# Fitting a nanobody to a DUF1488 protein

A leucine on one helix of the target, a DUF1488 domain-containing protein from Burkholderiaceae, meets every CDR loop of the nanobody examined here.

Target sequence: MPLPSIYLTAPMASTDSEIWFSAFGFGWGYAAYALTPDTLREHLGAADTSHRQLLLAFELNRQRILRAVALCPLPLDGERVTLLPSDL

Starting nanobody: QGQLVESGGGLVQPGGSLRLSCADAGDIFSFSFFAWYRQAPGKERELVARITTGGSTKYADFVKGRFTISRDNAKSTLYLQMNSLKPEDTAMYYCARPQDDPSGYGLTRYWGQGTRVTVSA

Computed backbone of the complex, before any changes:
């Protein structure tokens, strides 16, 4: 029997050009995440490291990113977690 | 509708080993992440291990190198090799996969019925 859905928030670009977002779901929890420009470029198809290209790569890969975070352990301390290529 | 079917649980002495299997009769085995979860009586279900489509693995801290998740795409089967079992590993073990929800923006985790592992002193 499926559990309630898990979602991602809209992404935002940080001043350090990371893409920040969160995942949340009833009965699952909440966790904050980041993707580095290098991961977005090298593994998720960003054409360059401009914020526009990083955000586009995030949106084109939204469900892949969601699948990756939904089956990761929730962070123990609530700190933002940088997703690594091995998580995807 | 696909169904995940776990097997391989049983009664084992501390220090023993078991190999759990999960058969996926669903349509998307090759394109899906898989995970093992467990639930002890009175506790919340917790992640044990997960494996990505590309074969990358991640384990909960309590595993401490004792368990190994793997998959055999040709047999559409997920495995959990459990070694050095302890009484605190006693739980119902579930395999799970992600499934896009009907909205297309969310994700659910689809579960099997579970297989019981009992580690008794």

That leucine is target L71. Around it, binder D100 forms a salt bridge with target R67, and binder R50 and K58 pair with target D87. Numbering is sequential along each chain rather than following an antibody scheme. Every structure and binding outcome here is computed, with no measurement behind it.

## 1. R50H/G106P

In CDR2, R50 rests on target L71 and pairs with D87; in CDR3, G106 skims target S5–Y7. Carrying R50H/G106P, the binder is predicted to attach far less firmly. No reliable pose emerges. A lost salt bridge or a backbone constrained by proline could be responsible.

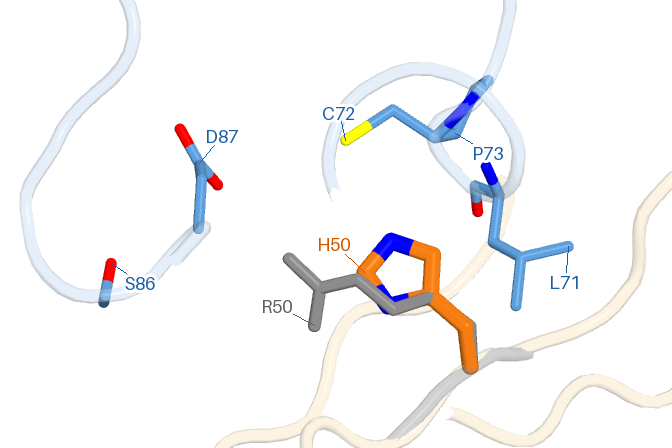
R50H overlaid on the earlier pose, with the old side chain gray, the new orange, and target residues including L71 and D87 blue. Dashes in these pictures mark polar contacts in a single prediction; the text counts only contacts that most of the models share.

## 2. T52A/L107D

CDR2's T52 grazes target S86 and D87, while CDR3's L107 lies against target L66 and R67 and hydrogen-bonds to I6, backbone to backbone. Introducing T52A/L107D sharply lowers predicted affinity. The complex cannot be placed with confidence, but burying aspartate in leucine's largely nonpolar surroundings is probably costly.

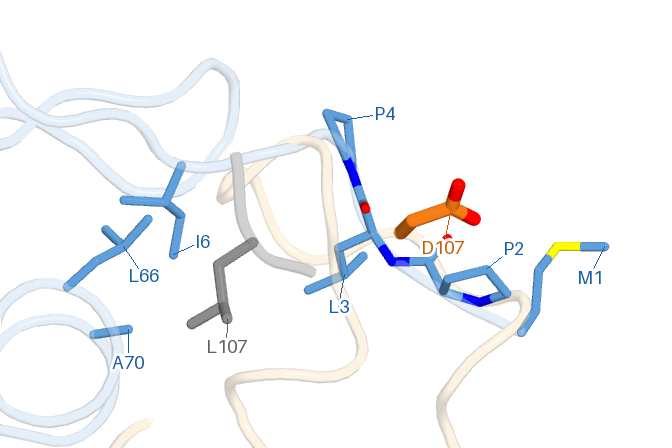
L107D overlaid on the earlier pose, near target I6, L66 and A70.

## 3. S103D/R109V

Within CDR3, S103 has no stable contact, and R109 lies along target I6, W28 and L71. Were the binder to take on S103D/R109V, the expected result would be improved binding. This becomes the running best.

V109 meets target A70, D103 brushes Y7, and framework Y37 gains a hydrogen bond to the target's L71 backbone. Compact, uncharged valine may suit this hydrophobic patch, although neither substitution is tested alone.

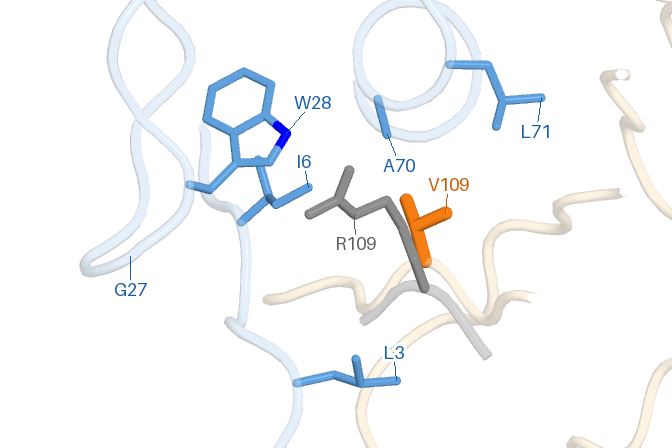
R109V among target I6, W28, A70 and L71.

## 4. S56R/D101H

CDR2's S56 now only grazes target S86, and CDR3's D101 hydrogen-bonds to target S5. The model suggests that S56R/D101H leaves affinity higher than before, and both substitutions carry forward.

R56 reaches across target P85 and S86, bonding to the P85 backbone, while H101 rests against S5. Binder L107 adds packing with target I6 and A70. The benefit could stem from either substitution.

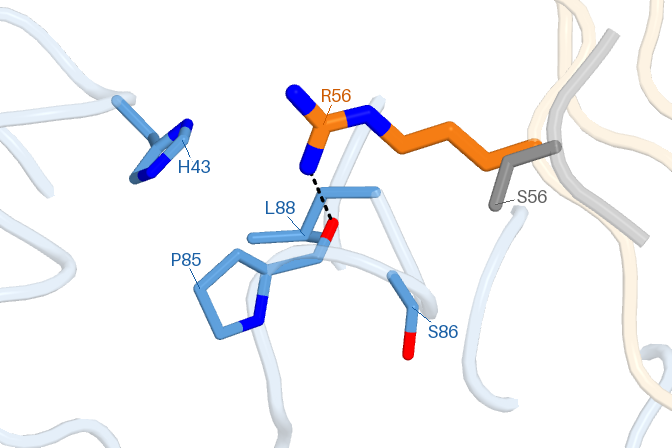
S56R beside target P85, S86 and L88.

## 5. T52Y/P98V

Binder T52 now contacts target L88, and CDR3's P98 sits against target R67 and L71. The T52Y/P98V variant shows much poorer predicted binding. V98 keeps proline's partners and Y52 bonds to the L88 backbone, but binder F33 leaves target A68 and L88, and framework L47 leaves P73. Tyrosine's bulk or the loss of proline's rigidity may shift the fit.

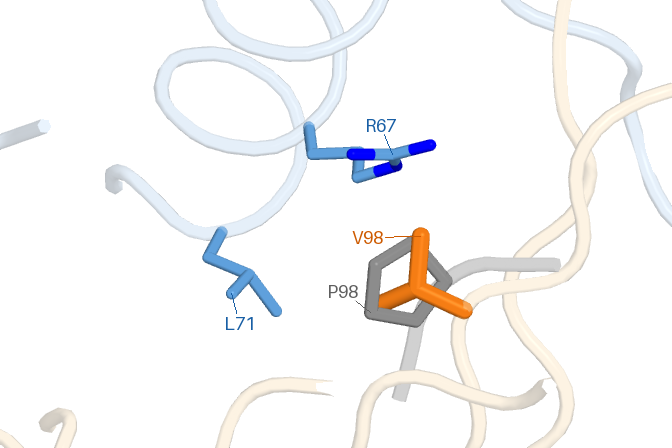
P98V against target R67 and L71.

## 6. R56K/G104R

Binder R56 bonds to the target's P85 backbone, while CDR3's G104 lightly touches target Q63. Carrying R56K/G104R, the binder is expected to attach about as firmly, so the running best stands. K56 preserves the bond, though near the like charge of target R64, and R104 merely brushes R62 and Q63. Both positions seem to tolerate a long basic side chain.

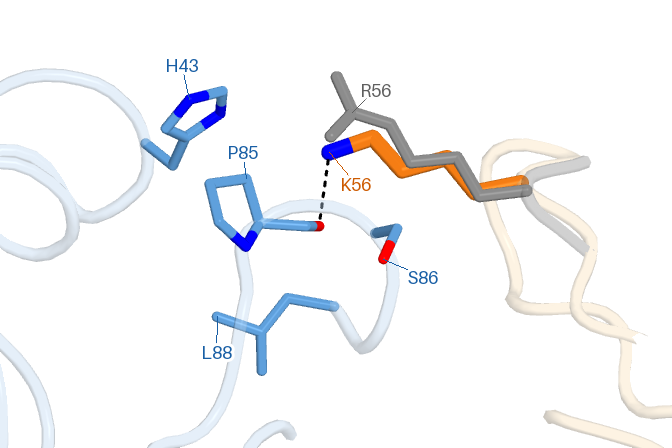
R56K beside target P85 and S86.

## 7. P98F/H101E

Binder P98 contacts target R67 and L71, and H101 contacts target S5. Introducing P98F/H101E greatly lowers computed affinity. E101 hydrogen-bonds to S5, and F98 reaches target I6, A70 and L71, but binder A35 loses L71. The aromatic ring may wedge neighboring residues away from the helix.

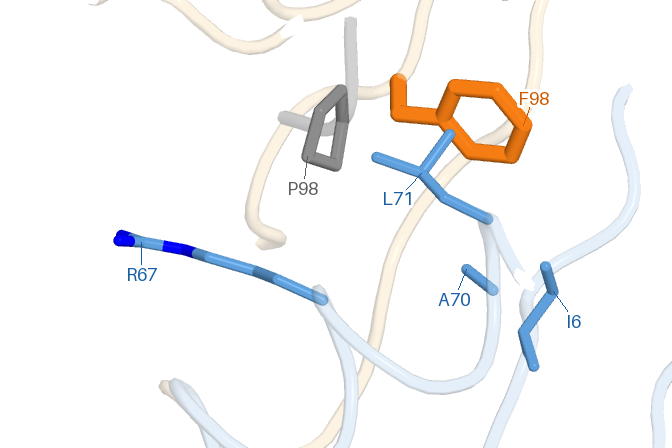
P98F among target I6, R67, A70 and L71.

## 8. L107I/V109E

Binder L107 nestles among target I6, L66, R67 and A70, with V109 against target A70 and L71. Were the binder to adopt L107I/V109E, a large loss of binding would be expected. There is no dependable pose to inspect. Glutamate plausibly clashes with the nonpolar chemistry here, and isoleucine's branching may also fit poorly.

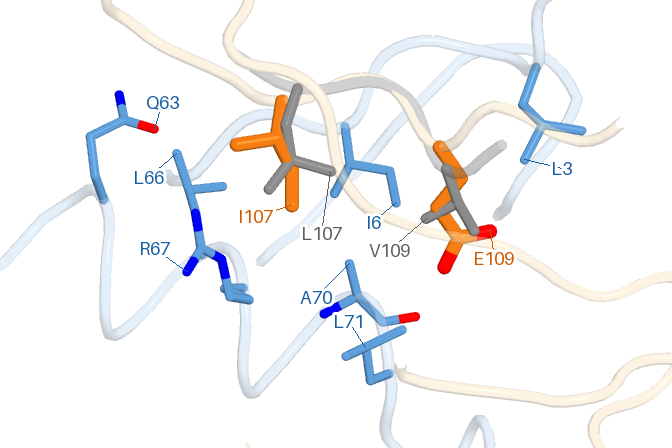
L107I/V109E near target I6, L66, A70 and L71.

## 9. F33A/T108A

CDR1's F33 covers target R67, A68 and L88, and CDR3's T108 touches target L3. The model suggests that F33A/T108A leaves affinity about where it was, and the pair is not kept. A33 only grazes target L71, while A108 retains L3. The aromatic ring appears dispensable, though new hydrogen bonds from binder R56 and D100 may compensate.

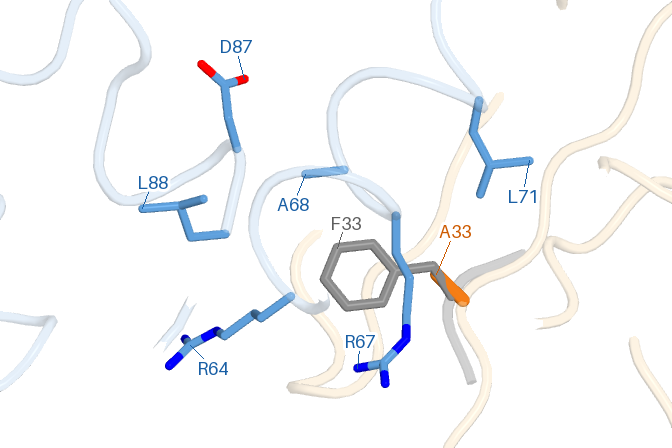
F33A near target R67, A68, L71 and L88.

## 10. R56S/P98F

Binder R56 lies over target P85 and S86, and P98 over R67 and L71. The R56S/P98F variant shows far poorer modelled binding. S56 makes no lasting contact, F98 meets target A70 and L71, and binder A35 again loses L71. The resemblance to variant 7 points toward phenylalanine, without isolating it.

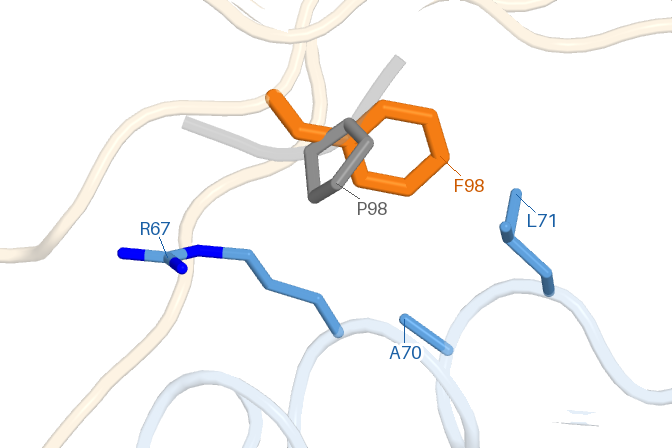
P98F beside target R67, A70 and L71.

## 11. T52W/H101Y

Binder T52 and H101 rest on target L88 and S5, respectively. Carrying T52W/H101Y, the binder is predicted to hold much less firmly. Without a trustworthy pose, contacts cannot explain this, although variant 5 also suggests limited room at position 52.

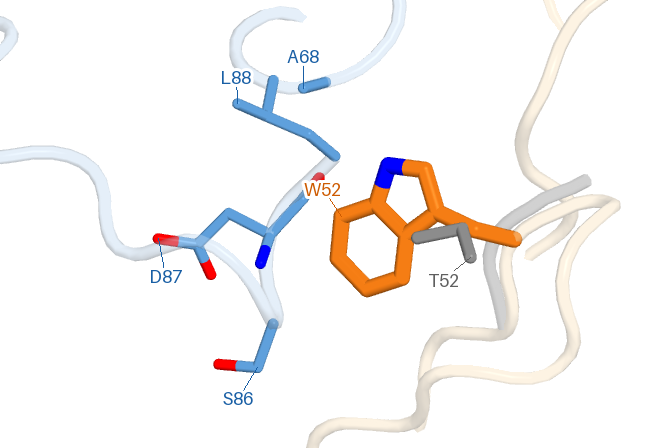
T52W overlaid on the earlier pose, near target S86, D87 and L88.

## 12. T52I/P98S

Binder T52 touches the target's terminal L88, while P98 meets helix residues R67 and L71. Introducing T52I/P98S steeply lowers predicted affinity. I52 only skims target S86–L88, and S98 has no steady partner. Serine probably cannot replace proline's nonpolar ring, and isoleucine may fit less well than the smaller threonine.

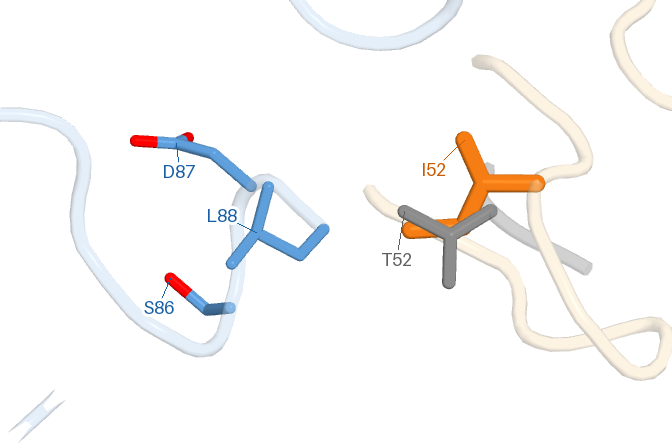
T52I beside target S86, D87 and L88.

## 13. G104E/Y105F

In CDR3, G104 grazes target Q63, and Y105 grazes Y7, Q63 and L66. Were the binder to take on G104E/Y105F, the predicted result would be a large loss of binding. E104 finds no stable partner, and the F105 backbone bonds to target Y7. Binder D100 loses its salt bridge to target R67, perhaps because the loop rearranges.

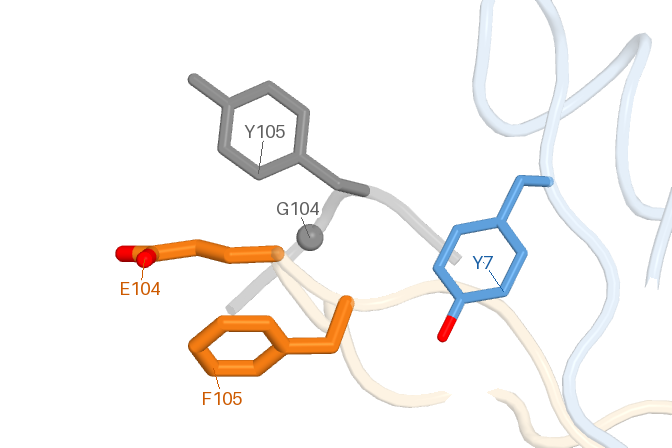
G104E/Y105F near target Y7, with the old binder overlaid on the new pose.

## 14. G106S/T108M

The backbone of binder G106 hydrogen-bonds to target Q63, and T108 touches target L3. The model suggests that G106S/T108M leaves affinity far lower. M108 keeps L3, but S106 trades the Q63 bond for packing against target Y7, and binder P98 loses R67. As in variant 1, the loop may need glycine's backbone freedom.

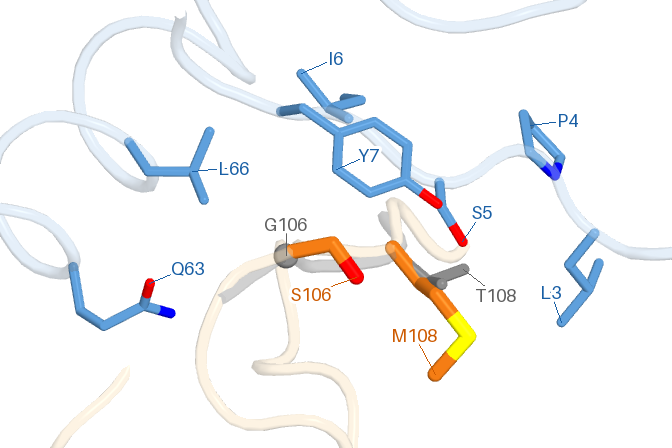
G106S/T108M near target L3, Y7 and Q63.

## 15. F33P/R56S

Binder F33 contacts target R67, A68 and L88, while R56 contacts P85 and S86. The F33P/R56S variant shows better predicted binding and becomes the running best.

P33 settles against target R67 and L71, and S56 against S86. Binder R50 gains target C72, T52 gains D87, and G54 forms a backbone hydrogen bond with L88. The smaller ring may let CDR2 approach the target's tail, though serine's contribution cannot be separated.

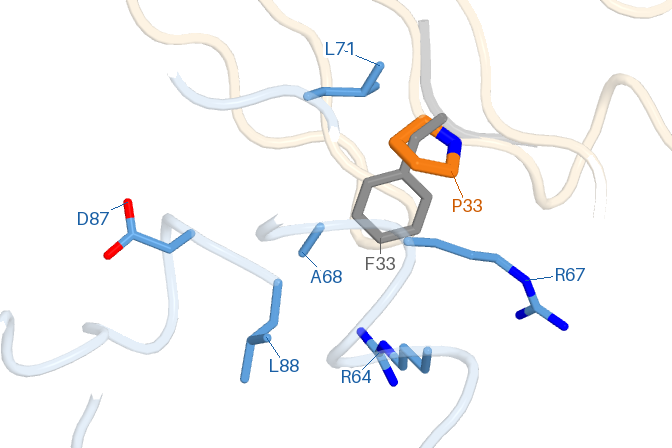
F33P near target R67, L71, D87 and L88.

## 16. D100P/T108S

Binder D100 pairs with target R67, and T108 lies against target L3. Carrying D100P/T108S, the binder is expected to attach less firmly. S108 retains L3 and bonds to the target's P4 backbone, but P100 has no steady contact, and binder G54 loses its L88 bond. Removing the salt bridge probably contributes.

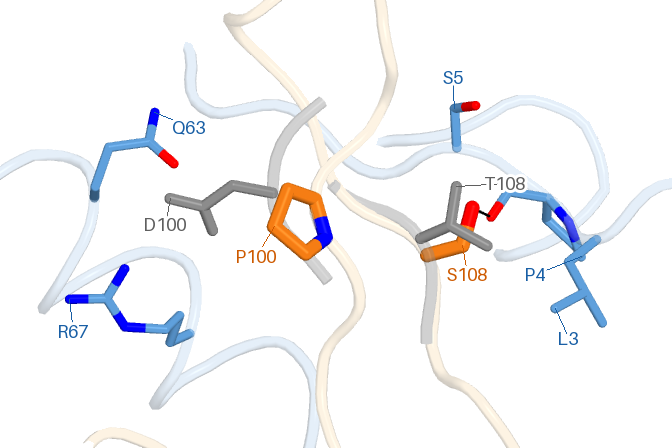
D100P/T108S near target L3, P4 and R67.

## 17. Y105N/T108F

The backbone of binder Y105 now bonds to target R62, while T108 touches L3. Introducing Y105N/T108F lowers computed affinity. N105 meets target Y7 instead, and F108 keeps L3. CDR2 loses the contacts gained in variant 15, suggesting that CDR3 changes can alter the seating of the whole binder.

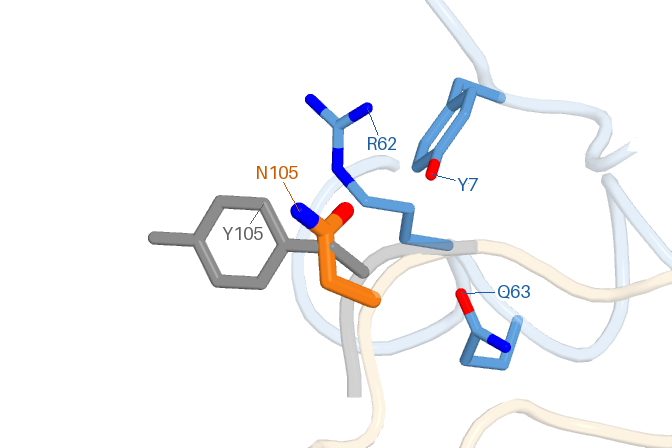
Y105N near target Y7, R62 and Q63.

## The best design and what the target favors

Variant 15 ranks highest, with predicted binding far better than the start. It carries F33P/D101H/S103D/R109V, with position 56 back at serine.

Final sequence: QGQLVESGGGLVQPGGSLRLSCADAGDIFSFSPFAWYRQAPGKERELVARITTGGSTKYADFVKGRFTISRDNAKSTLYLQMNSLKPEDTAMYYCARPQDHPDGYGLTVYWGQGTRVTVSA

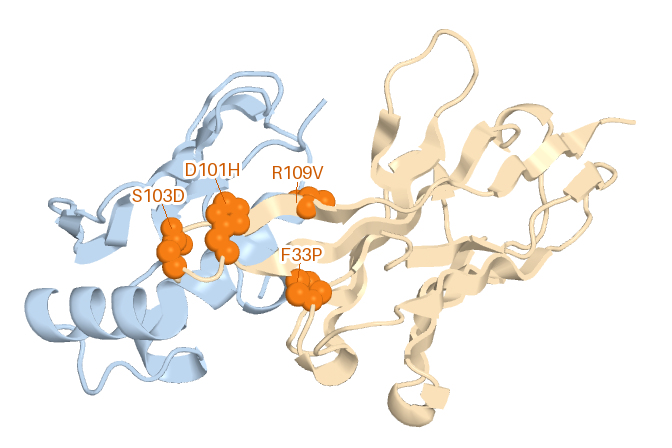
The final complex, with the target pale blue, the binder pale orange, and side chains that differ from the start as orange spheres.

The predictions favor compact nonpolar side chains against the target helix bearing R67, A70 and L71: proline at binder positions 33 and 98, alanine at 35 and valine at 109. They also favor leucine at 107, where the backbone pairs with target I6. Around this core, charges are complementary, with binder D100 facing target R67, and binder R50 and K58 facing target D87. A small threonine at 52 suits the target's tail, and glycine at 106 appears to support CDR3's shape. Position 56 is more permissive, accepting serine, arginine or lysine depending on context.

Because substitutions come in pairs, these individual preferences remain inferences. Taken together, the predictions argue against aromatic bulk at binder positions 52 and 98, acidic residues at 107 and 109, replacing G106, and giving up the salt bridges.